# Side-chain replacements in a nanobody designed against a DUF503 domain-containing protein

An asparagine, able both to donate and to accept hydrogen bonds, sat among phenylalanines, threonines and charged residues on a largely helical face of the target, a DUF503 domain-containing protein from Planctomycetota. Variants of a 124-residue nanobody (VHH) were compared at this site. All structures and changes in binding were computed predictions, not laboratory measurements.

Target sequence: MVVGILRIKLLLRGCHSLKEKRRILRSLKDQIRGKFGVSVAETDSQDSWQTAEIGVAVVGSESPFVYDVLTTISNFTRLFRGAEVCDCRTEVVEPEPD

Starting nanobody: QVQLVESGGGLVQAGGSLRLSCAASGRTSSLKAMGWFRRAPGKEREFVATISFVLDIGFYTDSVKGRFTISRDHAKNTVSLQMNSLRPEDTAVYYCAAARSLYAFDLEENYDYWGQGTRVTVSA

Predicted complex (target, then binder):
């Protein structure tokens, strides 16, 4: 069993309010969940309306496949309108068996 | 080495449909994505669509979303672009491209192999 983690930092250059930020991020998160069937959450604690961070988690059996799934999700996010990707970090870990 | 051959280009009236195909041959087992770029007269080549071989999911530039569909046919080792509701601004030479990586699909430099191109003309 392996766990994949993708952290995406975003710039919301056209965003002018926290309400607009929330709408943009909800749309992005909903689309990632719908297309890829993965866990997605906002992981940024800052109150900036022009920046955000989202985290993605996926469980799989093989590290290369999990890594490719996360890279595909990062491609989707780079093509999403309303947000600009400024950093992506991927980690794939194999938890110890019980 | 991978060789890409496009087909299906032609002349069509606005509102019409056209289906492009790209056949891949050679050492195709290393490919992780295939897609389409286009070059309109007097413009630079731009990203149109790419399919990820990992999940068989298509990615599209905004101007073609909802009108174009990219798909993969494993039996024929081909990738197709179904183009519906065509507009005069879709007129271009369409190039098939293939990548050994899943890095940034909209950037030409991430594609390792290219076809010769097929012309699509959409008349008003």
């Amino acid at each position: 069993m392996v766990v994949g983690i993708l952290r995406i930092k975003l710039l919301l250059r056209g965003c002018h309010s926290l309400k607009e930020k929330r709408r943009i991020l909800r749309s992005l998160k909903d689309q990632i969940r719908g297309k890829f069937g993965v866990s997605v959450a906002e992981t940024d604690s800052q109150d900036s309306w022009q920046t955000a961070e989202i985290g993605v988690a996926v469980v799989g059996s093989e590290s290369p496949f999990v890594y490719d799934v996360l890279t595909t999700i990062s491609n989707f996010t780079r093509l999403f309108r309303g947000a600009e990707v400024c950093d992506c970090r991927t980690e794939v870990v194999e938890p110890e068996p019980d | 080495q991978v060789q890409l051959v496009e087909s299906g280009g032609g002349l069509v009236q606005a509102g019409g449909s056209l289906r492009l195909s790209c056949a891949a041959s050679g050492r195709t087992s290393s490919l992780k994505a295939m897609g389409w770029f286009r070059r309109a007269p007097g413009k630079e080549r731009e990203f149109v669509a790419t399919i990820s071989f990992v999940l068989d999911i298509g990615f599209y530039t905004d101007s073609v979303k909802g009108r174009f569909t990219i798909s993969r046919d494993h039996a024929k080792n081909t990738v197709s672009l179904q183009m519906n509701s065509l507009r005069p601004e879709d007129t271009a030479v369409y190039y098939c491209a293939a990548a050994r990586s899943l890095y940034a699909f909209d950037l030409e430099e991430n594609y390792d192999y290219w076809g010769q191109g097929t012309r699509v003309t959409v008349s008003a």

Each candidate carried one replacement in the best design so far, termed the reference. Residues were numbered sequentially along each chain, not by an antibody scheme.

## Phe105Val

Phe105Val, in CDR3, raised predicted affinity over the starting design, which could not be placed reliably on the target. Val105 packed against target Asn75 and formed a backbone hydrogen bond with it. The compact side chain may have let the loop approach the helix more easily than a phenyl ring did. This candidate became the reference.

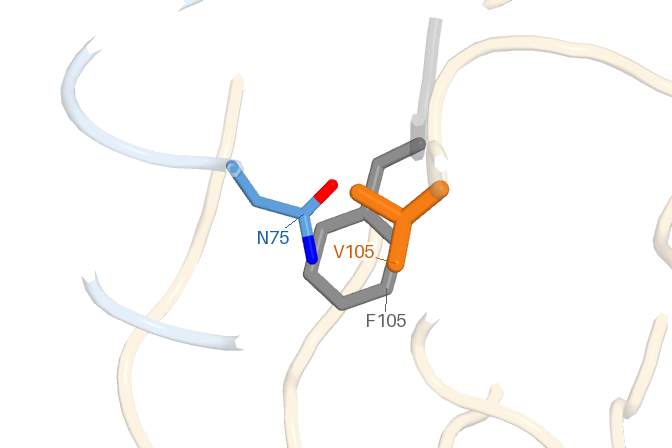
Phe105Val beside target Asn75, with the old side chain in gray, the new one in orange and the target residue in blue. Here and below, any dashes link polar atoms that lie close in one sampled model; the description keeps to bonds found in a majority of the models.

## Ile57Ser

With Ile57Ser in CDR2, predicted affinity fell sharply. Ile57 had rested against target Phe36, and the serine variant had no dependable binding mode. A small hydroxyl side chain was probably a poor substitute for branched hydrocarbon next to an aromatic ring.

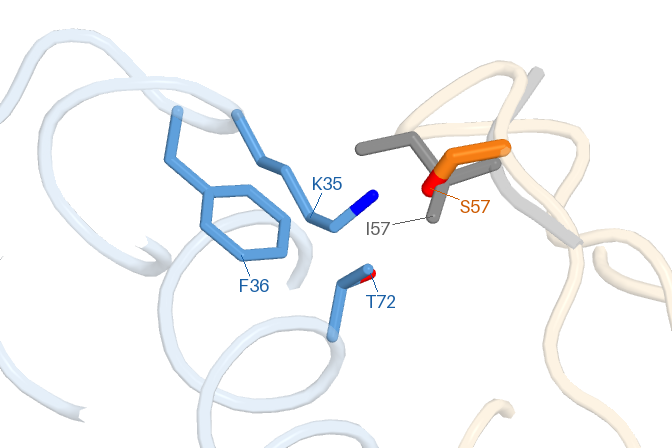
Ile57Ser, overlaid on the reference pose, with target Lys35, Phe36 and Thr72.

## Phe59Trp

The CDR2 candidate Phe59Trp scored far below the reference. Phe59 had nestled among target Thr72, Asn75, Phe76 and Leu79, whereas the variant's placement was uncertain. Tryptophan preserved aromatic character, so its larger ring system may simply not have fitted this space.

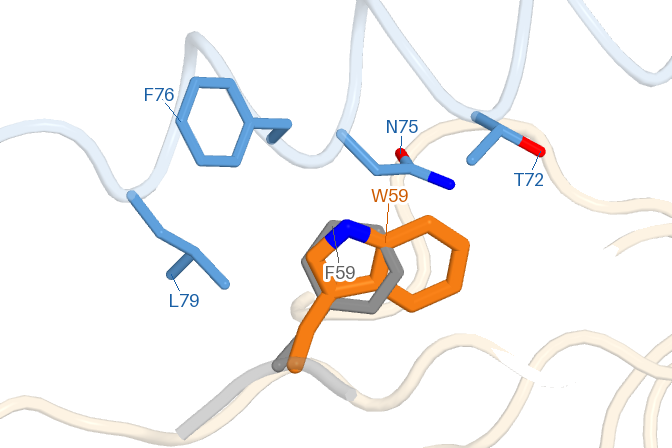
Phe59Trp with target Thr72, Asn75, Phe76 and Leu79.

## Lys32Tyr

Lys32Tyr, in CDR1, caused a large fall in predicted affinity. Lys32 had lain against target Asp68 and formed a salt bridge with it. Tyrosine offered no positive charge to the carboxylate, which may explain why no reliable complex emerged.

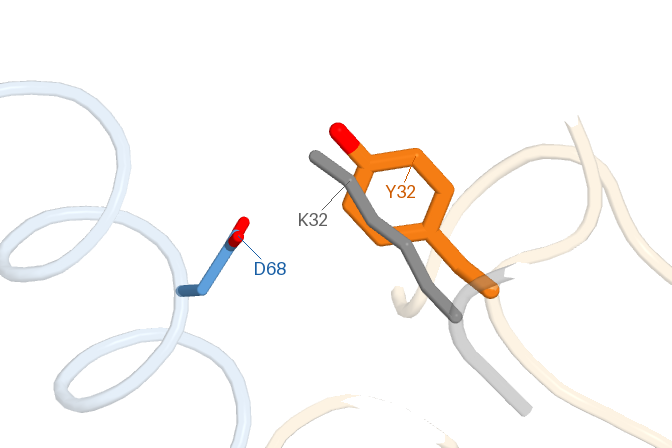
Lys32Tyr and target Asp68.

## Lys32His

Lys32His also scored below the reference, though by less than the tyrosine variant. Histidine, shorter than lysine and mostly uncharged at neutral pH, was unlikely to reproduce the salt bridge to target Asp68. The binding geometry was again uncertain, leaving the milder penalty unexplained.

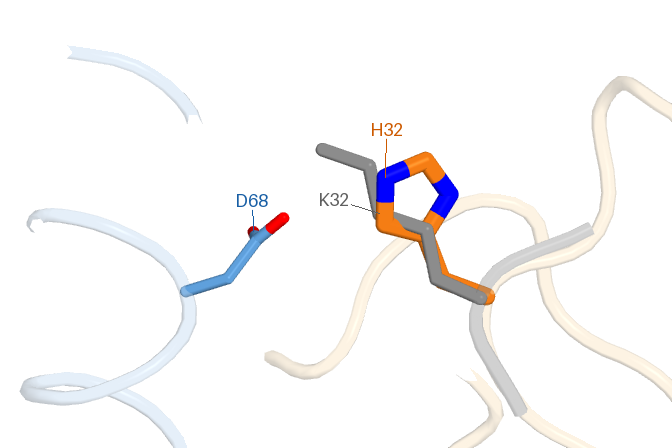
Lys32His and target Asp68.

## Leu102Gln

Predicted affinity dropped steeply with Leu102Gln in CDR3. Leu102 had packed against target Asp68 and Thr71 and made a backbone hydrogen bond to Asn75. The variant could not be positioned with confidence, suggesting that a polar amide did not supply the packing of leucine's nonpolar end.

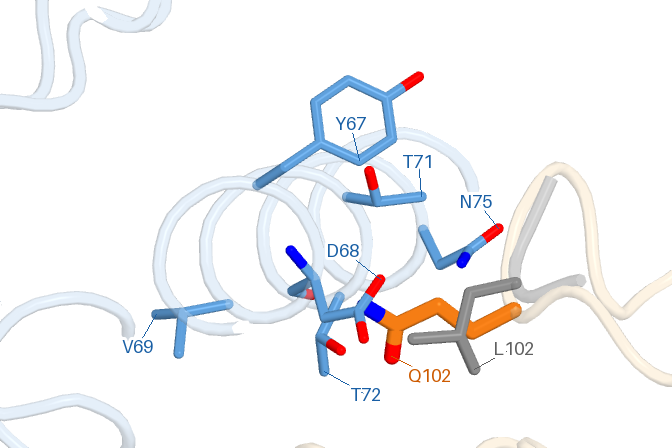
Leu102Gln, overlaid on the reference pose, with target residues including Asp68, Thr71 and Asn75.

## Phe59Asn

Phe59Asn put the candidate far below the reference. No trustworthy pose remained, and asparagine was probably too small and polar to cover target Thr72, Asn75, Phe76 and Leu79 as the ring had. Together with the tryptophan result, this pointed to a need for a close steric fit.

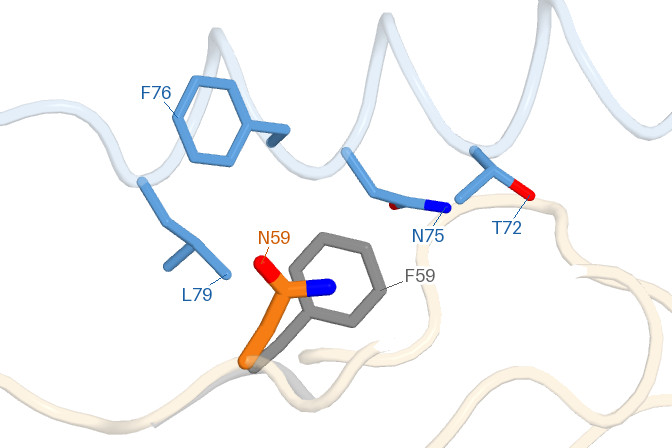
Phe59Asn, overlaid on the reference pose, with target Thr72, Asn75, Phe76 and Leu79.

## Lys32Ser

A large fall in predicted affinity followed Lys32Ser. Serine had neither the reach nor the charge that lysine presented to target Asp68, and the complex was poorly defined. Because a small residue fared badly as well as the rings, loss of the salt bridge seemed a likelier cause than crowding.

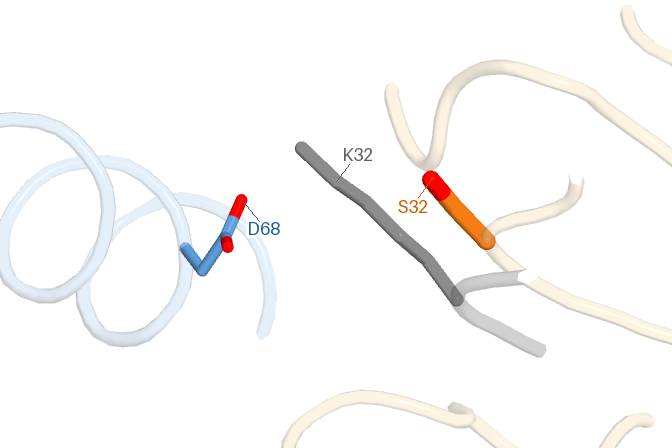
Lys32Ser and target Asp68.

## Asp106Gly

Asp106Gly, in CDR3, scored far below the reference. Asp106 had leaned on target Leu79, and the glycine variant lacked a convincing placement. Removing the side chain may have cost that packing, made the loop more flexible, or both.

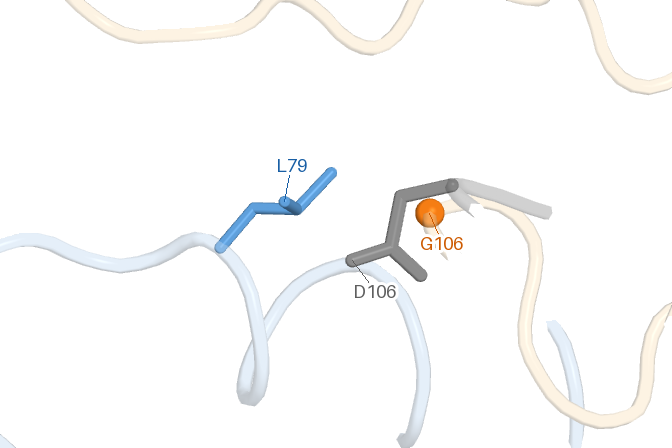
Asp106Gly and target Leu79.

## Ser52Ala

Predicted affinity rose sharply with Ser52Ala in CDR2. Ser52 had formed a hydrogen bond to target Thr72, whereas Ala52 only grazed that residue, so the contacts alone did not explain the gain. One possibility was that the bond had not repaid the cost of stripping water from the serine hydroxyl. Ser52Ala/Phe105Val became the reference.

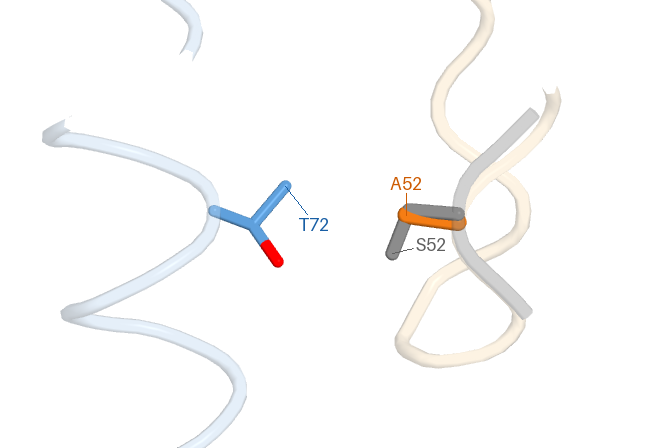
Ser52Ala and target Thr72.

## Asp106Trp

Asp106Trp left predicted affinity essentially unchanged. In the new reference, Asp106 formed a salt bridge with target Arg78 besides touching Leu79. Tryptophan gave up the charge pair but spread across target Asn75, Arg78 and Leu79, while nanobody Val105 lost both its packing and its backbone hydrogen bond to Asn75. These gains and losses plausibly cancelled, and Asp106 was retained.

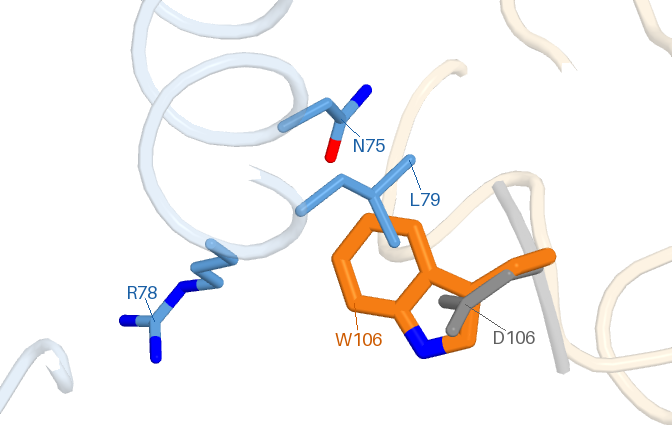
Asp106Trp with target Asn75, Arg78 and Leu79.

## Lys32Tyr in the Ser52Ala/Phe105Val background

Applied to this reference, Lys32Tyr lowered predicted affinity again, though less severely than before. Tyr32 still lay against target Asp68, but without a salt bridge. In CDR3, Leu102 lost contact with target Thr71, and Ala104 lost its backbone hydrogen bond to target Asn75. The lysine's charge pair may therefore have helped to seat the neighbouring loop as well.

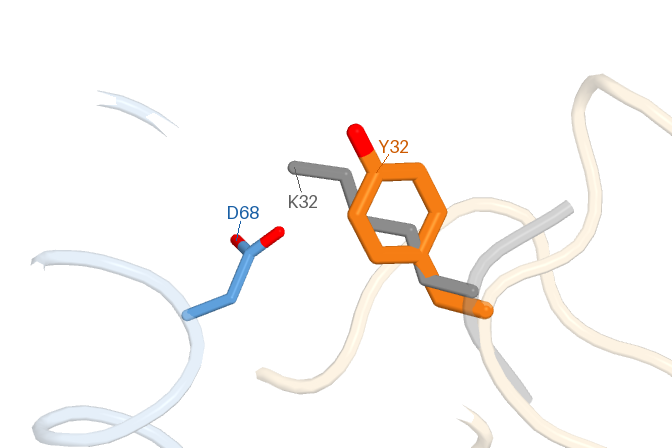
Lys32Tyr shown with target Asp68.

## Tyr103Phe

The CDR3 candidate Tyr103Phe scored about level with the reference and was not carried forward. Tyr103 had packed against target Thr71, while phenylalanine only brushed Thr71 and Asn75. Neither the hydroxyl nor the closer contact appeared to contribute much.

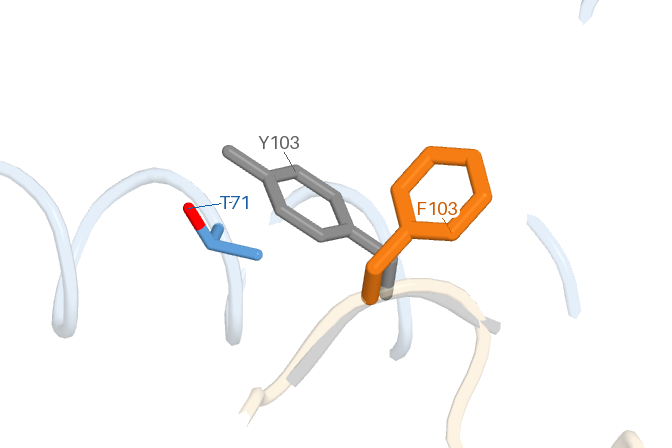
Tyr103Phe and target Thr71.

## Ala104Tyr

Ala104Tyr, in CDR3, scored above the reference. Ala104 had made a backbone hydrogen bond to target Asn75; Tyr104 lacked that bond but reached target Arg78. Aromatic rings pack well along the long side chain and flat charged group of arginine, and this contact probably outweighed the lost bond. Ser52Ala/Ala104Tyr/Phe105Val became the reference.

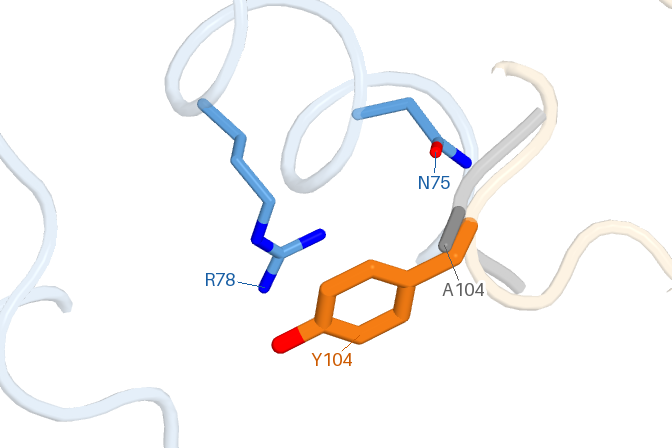
Ala104Tyr with target Asn75 and Arg78.

## Tyr104His

Predicted affinity held steady with Tyr104His. Histidine kept the packing against target Arg78 and restored the backbone hydrogen bond to Asn75, with no net benefit. Either ring thus seemed an adequate partner for the arginine, and Tyr104 stayed in the reference.

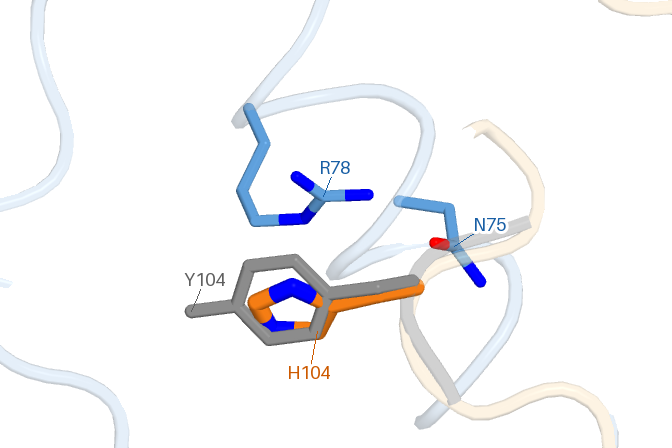
Tyr104His with target Asn75 and Arg78.

## Tyr103Leu

Tyr103Leu made no appreciable difference to predicted affinity and was not adopted. In this reference Tyr103 had only marginal contact with target Thr71, and leucine likewise skimmed Thr71 and Asn75. As with phenylalanine, the result suggested a peripheral position with little need for a particular shape.

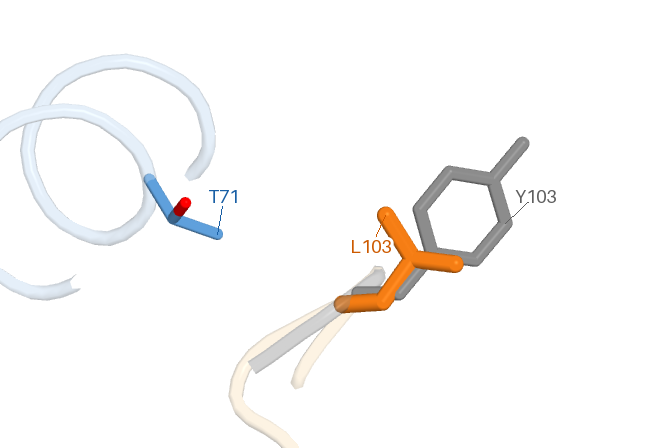
Tyr103Leu and target Thr71.

## Leu102Ser

With Leu102Ser, predicted affinity fell. Serine preserved the backbone hydrogen bond to target Asn75 but lost leucine's packing against Asp68 and Thr71. The side chain therefore appeared to matter even when the backbone bond was intact.

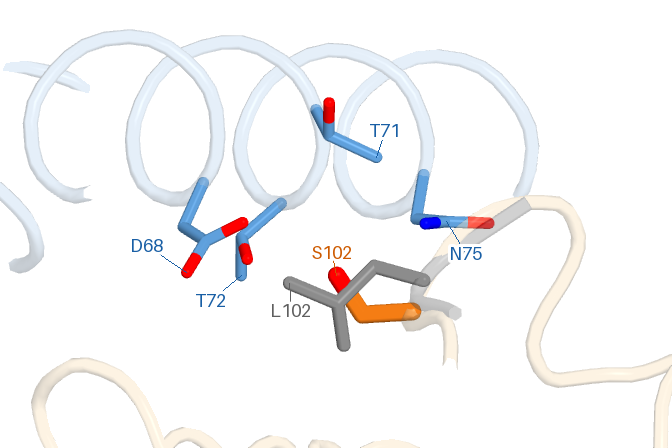
Leu102Ser with target Asp68, Thr71, Thr72 and Asn75.

## Leu102Thr

Leu102Thr scored far below the reference. Threonine kept the backbone bond to target Asn75 and added a hydrogen bond to Thr72, yet it too lost the packing against Asp68 and Thr71. The extra polar contact apparently could not stand in for leucine's nonpolar bulk. Why threonine fared worse than serine was not evident from the contacts.

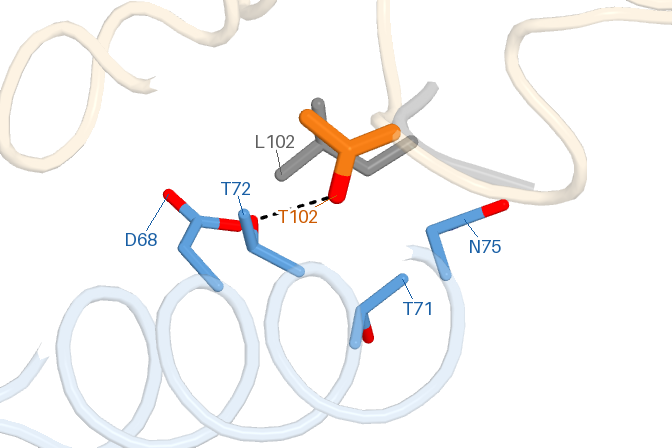
Leu102Thr with target Asp68, Thr71, Thr72 and Asn75.

## Val105Gln

Val105Gln lowered predicted affinity. Glutamine still packed against target Asn75, but a side-chain hydrogen bond took the place of the backbone one. Fixing a long, flexible side chain may have cost more than that bond returned. With phenylalanine also ranked below valine, a compact residue seemed to suit this position.

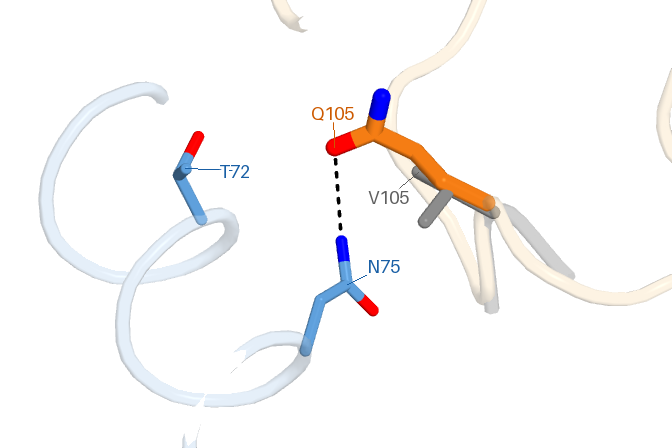
Val105Gln with target Thr72 and Asn75.

## Ser52Ala/Ala104Tyr/Phe105Val

The best design of the series, Ser52Ala/Ala104Tyr/Phe105Val, scored far above the starting nanobody, and its interface was predicted with confidence.

Final nanobody: QVQLVESGGGLVQAGGSLRLSCAASGRTSSLKAMGWFRRAPGKEREFVATIAFVLDIGFYTDSVKGRFTISRDHAKNTVSLQMNSLRPEDTAVYYCAAARSLYYVDLEENYDYWGQGTRVTVSA

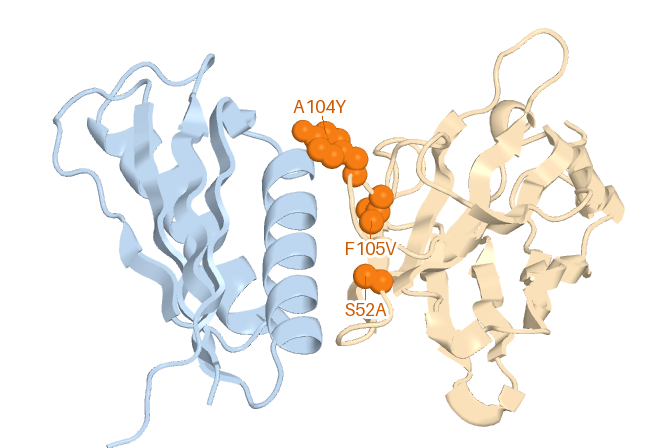
The whole final complex, with the target in pale blue, the nanobody in pale orange and the side chains of Ser52Ala/Ala104Tyr/Phe105Val as orange spheres.

## What the predictions favored at this site

In CDR1, the predictions favored a long, positively charged side chain opposite target Asp68, with Lys32 ranking above tyrosine, histidine and serine. In CDR2, they favored a closely fitted nonpolar surface: Phe59 against target Thr72, Asn75, Phe76 and Leu79, Ile57 against target Phe36 and Thr72, and alanine over serine at position 52. Nanobody Val54 covered target Phe65, Asp68, Val69 and Thr72, and nanobody Leu55 met target Phe36, although neither position was varied.

In CDR3, the preferred arrangement joined Leu102 and a compact Val105 to target Asn75 through backbone hydrogen bonds, with the leucine side chain on target Asp68 and Thr71. A tyrosine or histidine ring at position 104 suited target Arg78. Position 106 accepted aspartate or tryptophan, both of which reached target Leu79, and position 103 tolerated phenylalanine and leucine as well as tyrosine.

The predictions argued against removing the nanobody's charge at position 32, putting polar residues in place of Ile57, Phe59, Leu102 or Val105, enlarging the ring at 59, keeping phenylalanine at 105, and placing glycine at 106. A hydroxyl bonded to target Thr72 was no advantage in itself: at both 52 and 102, a nonpolar residue gave much higher predicted affinity.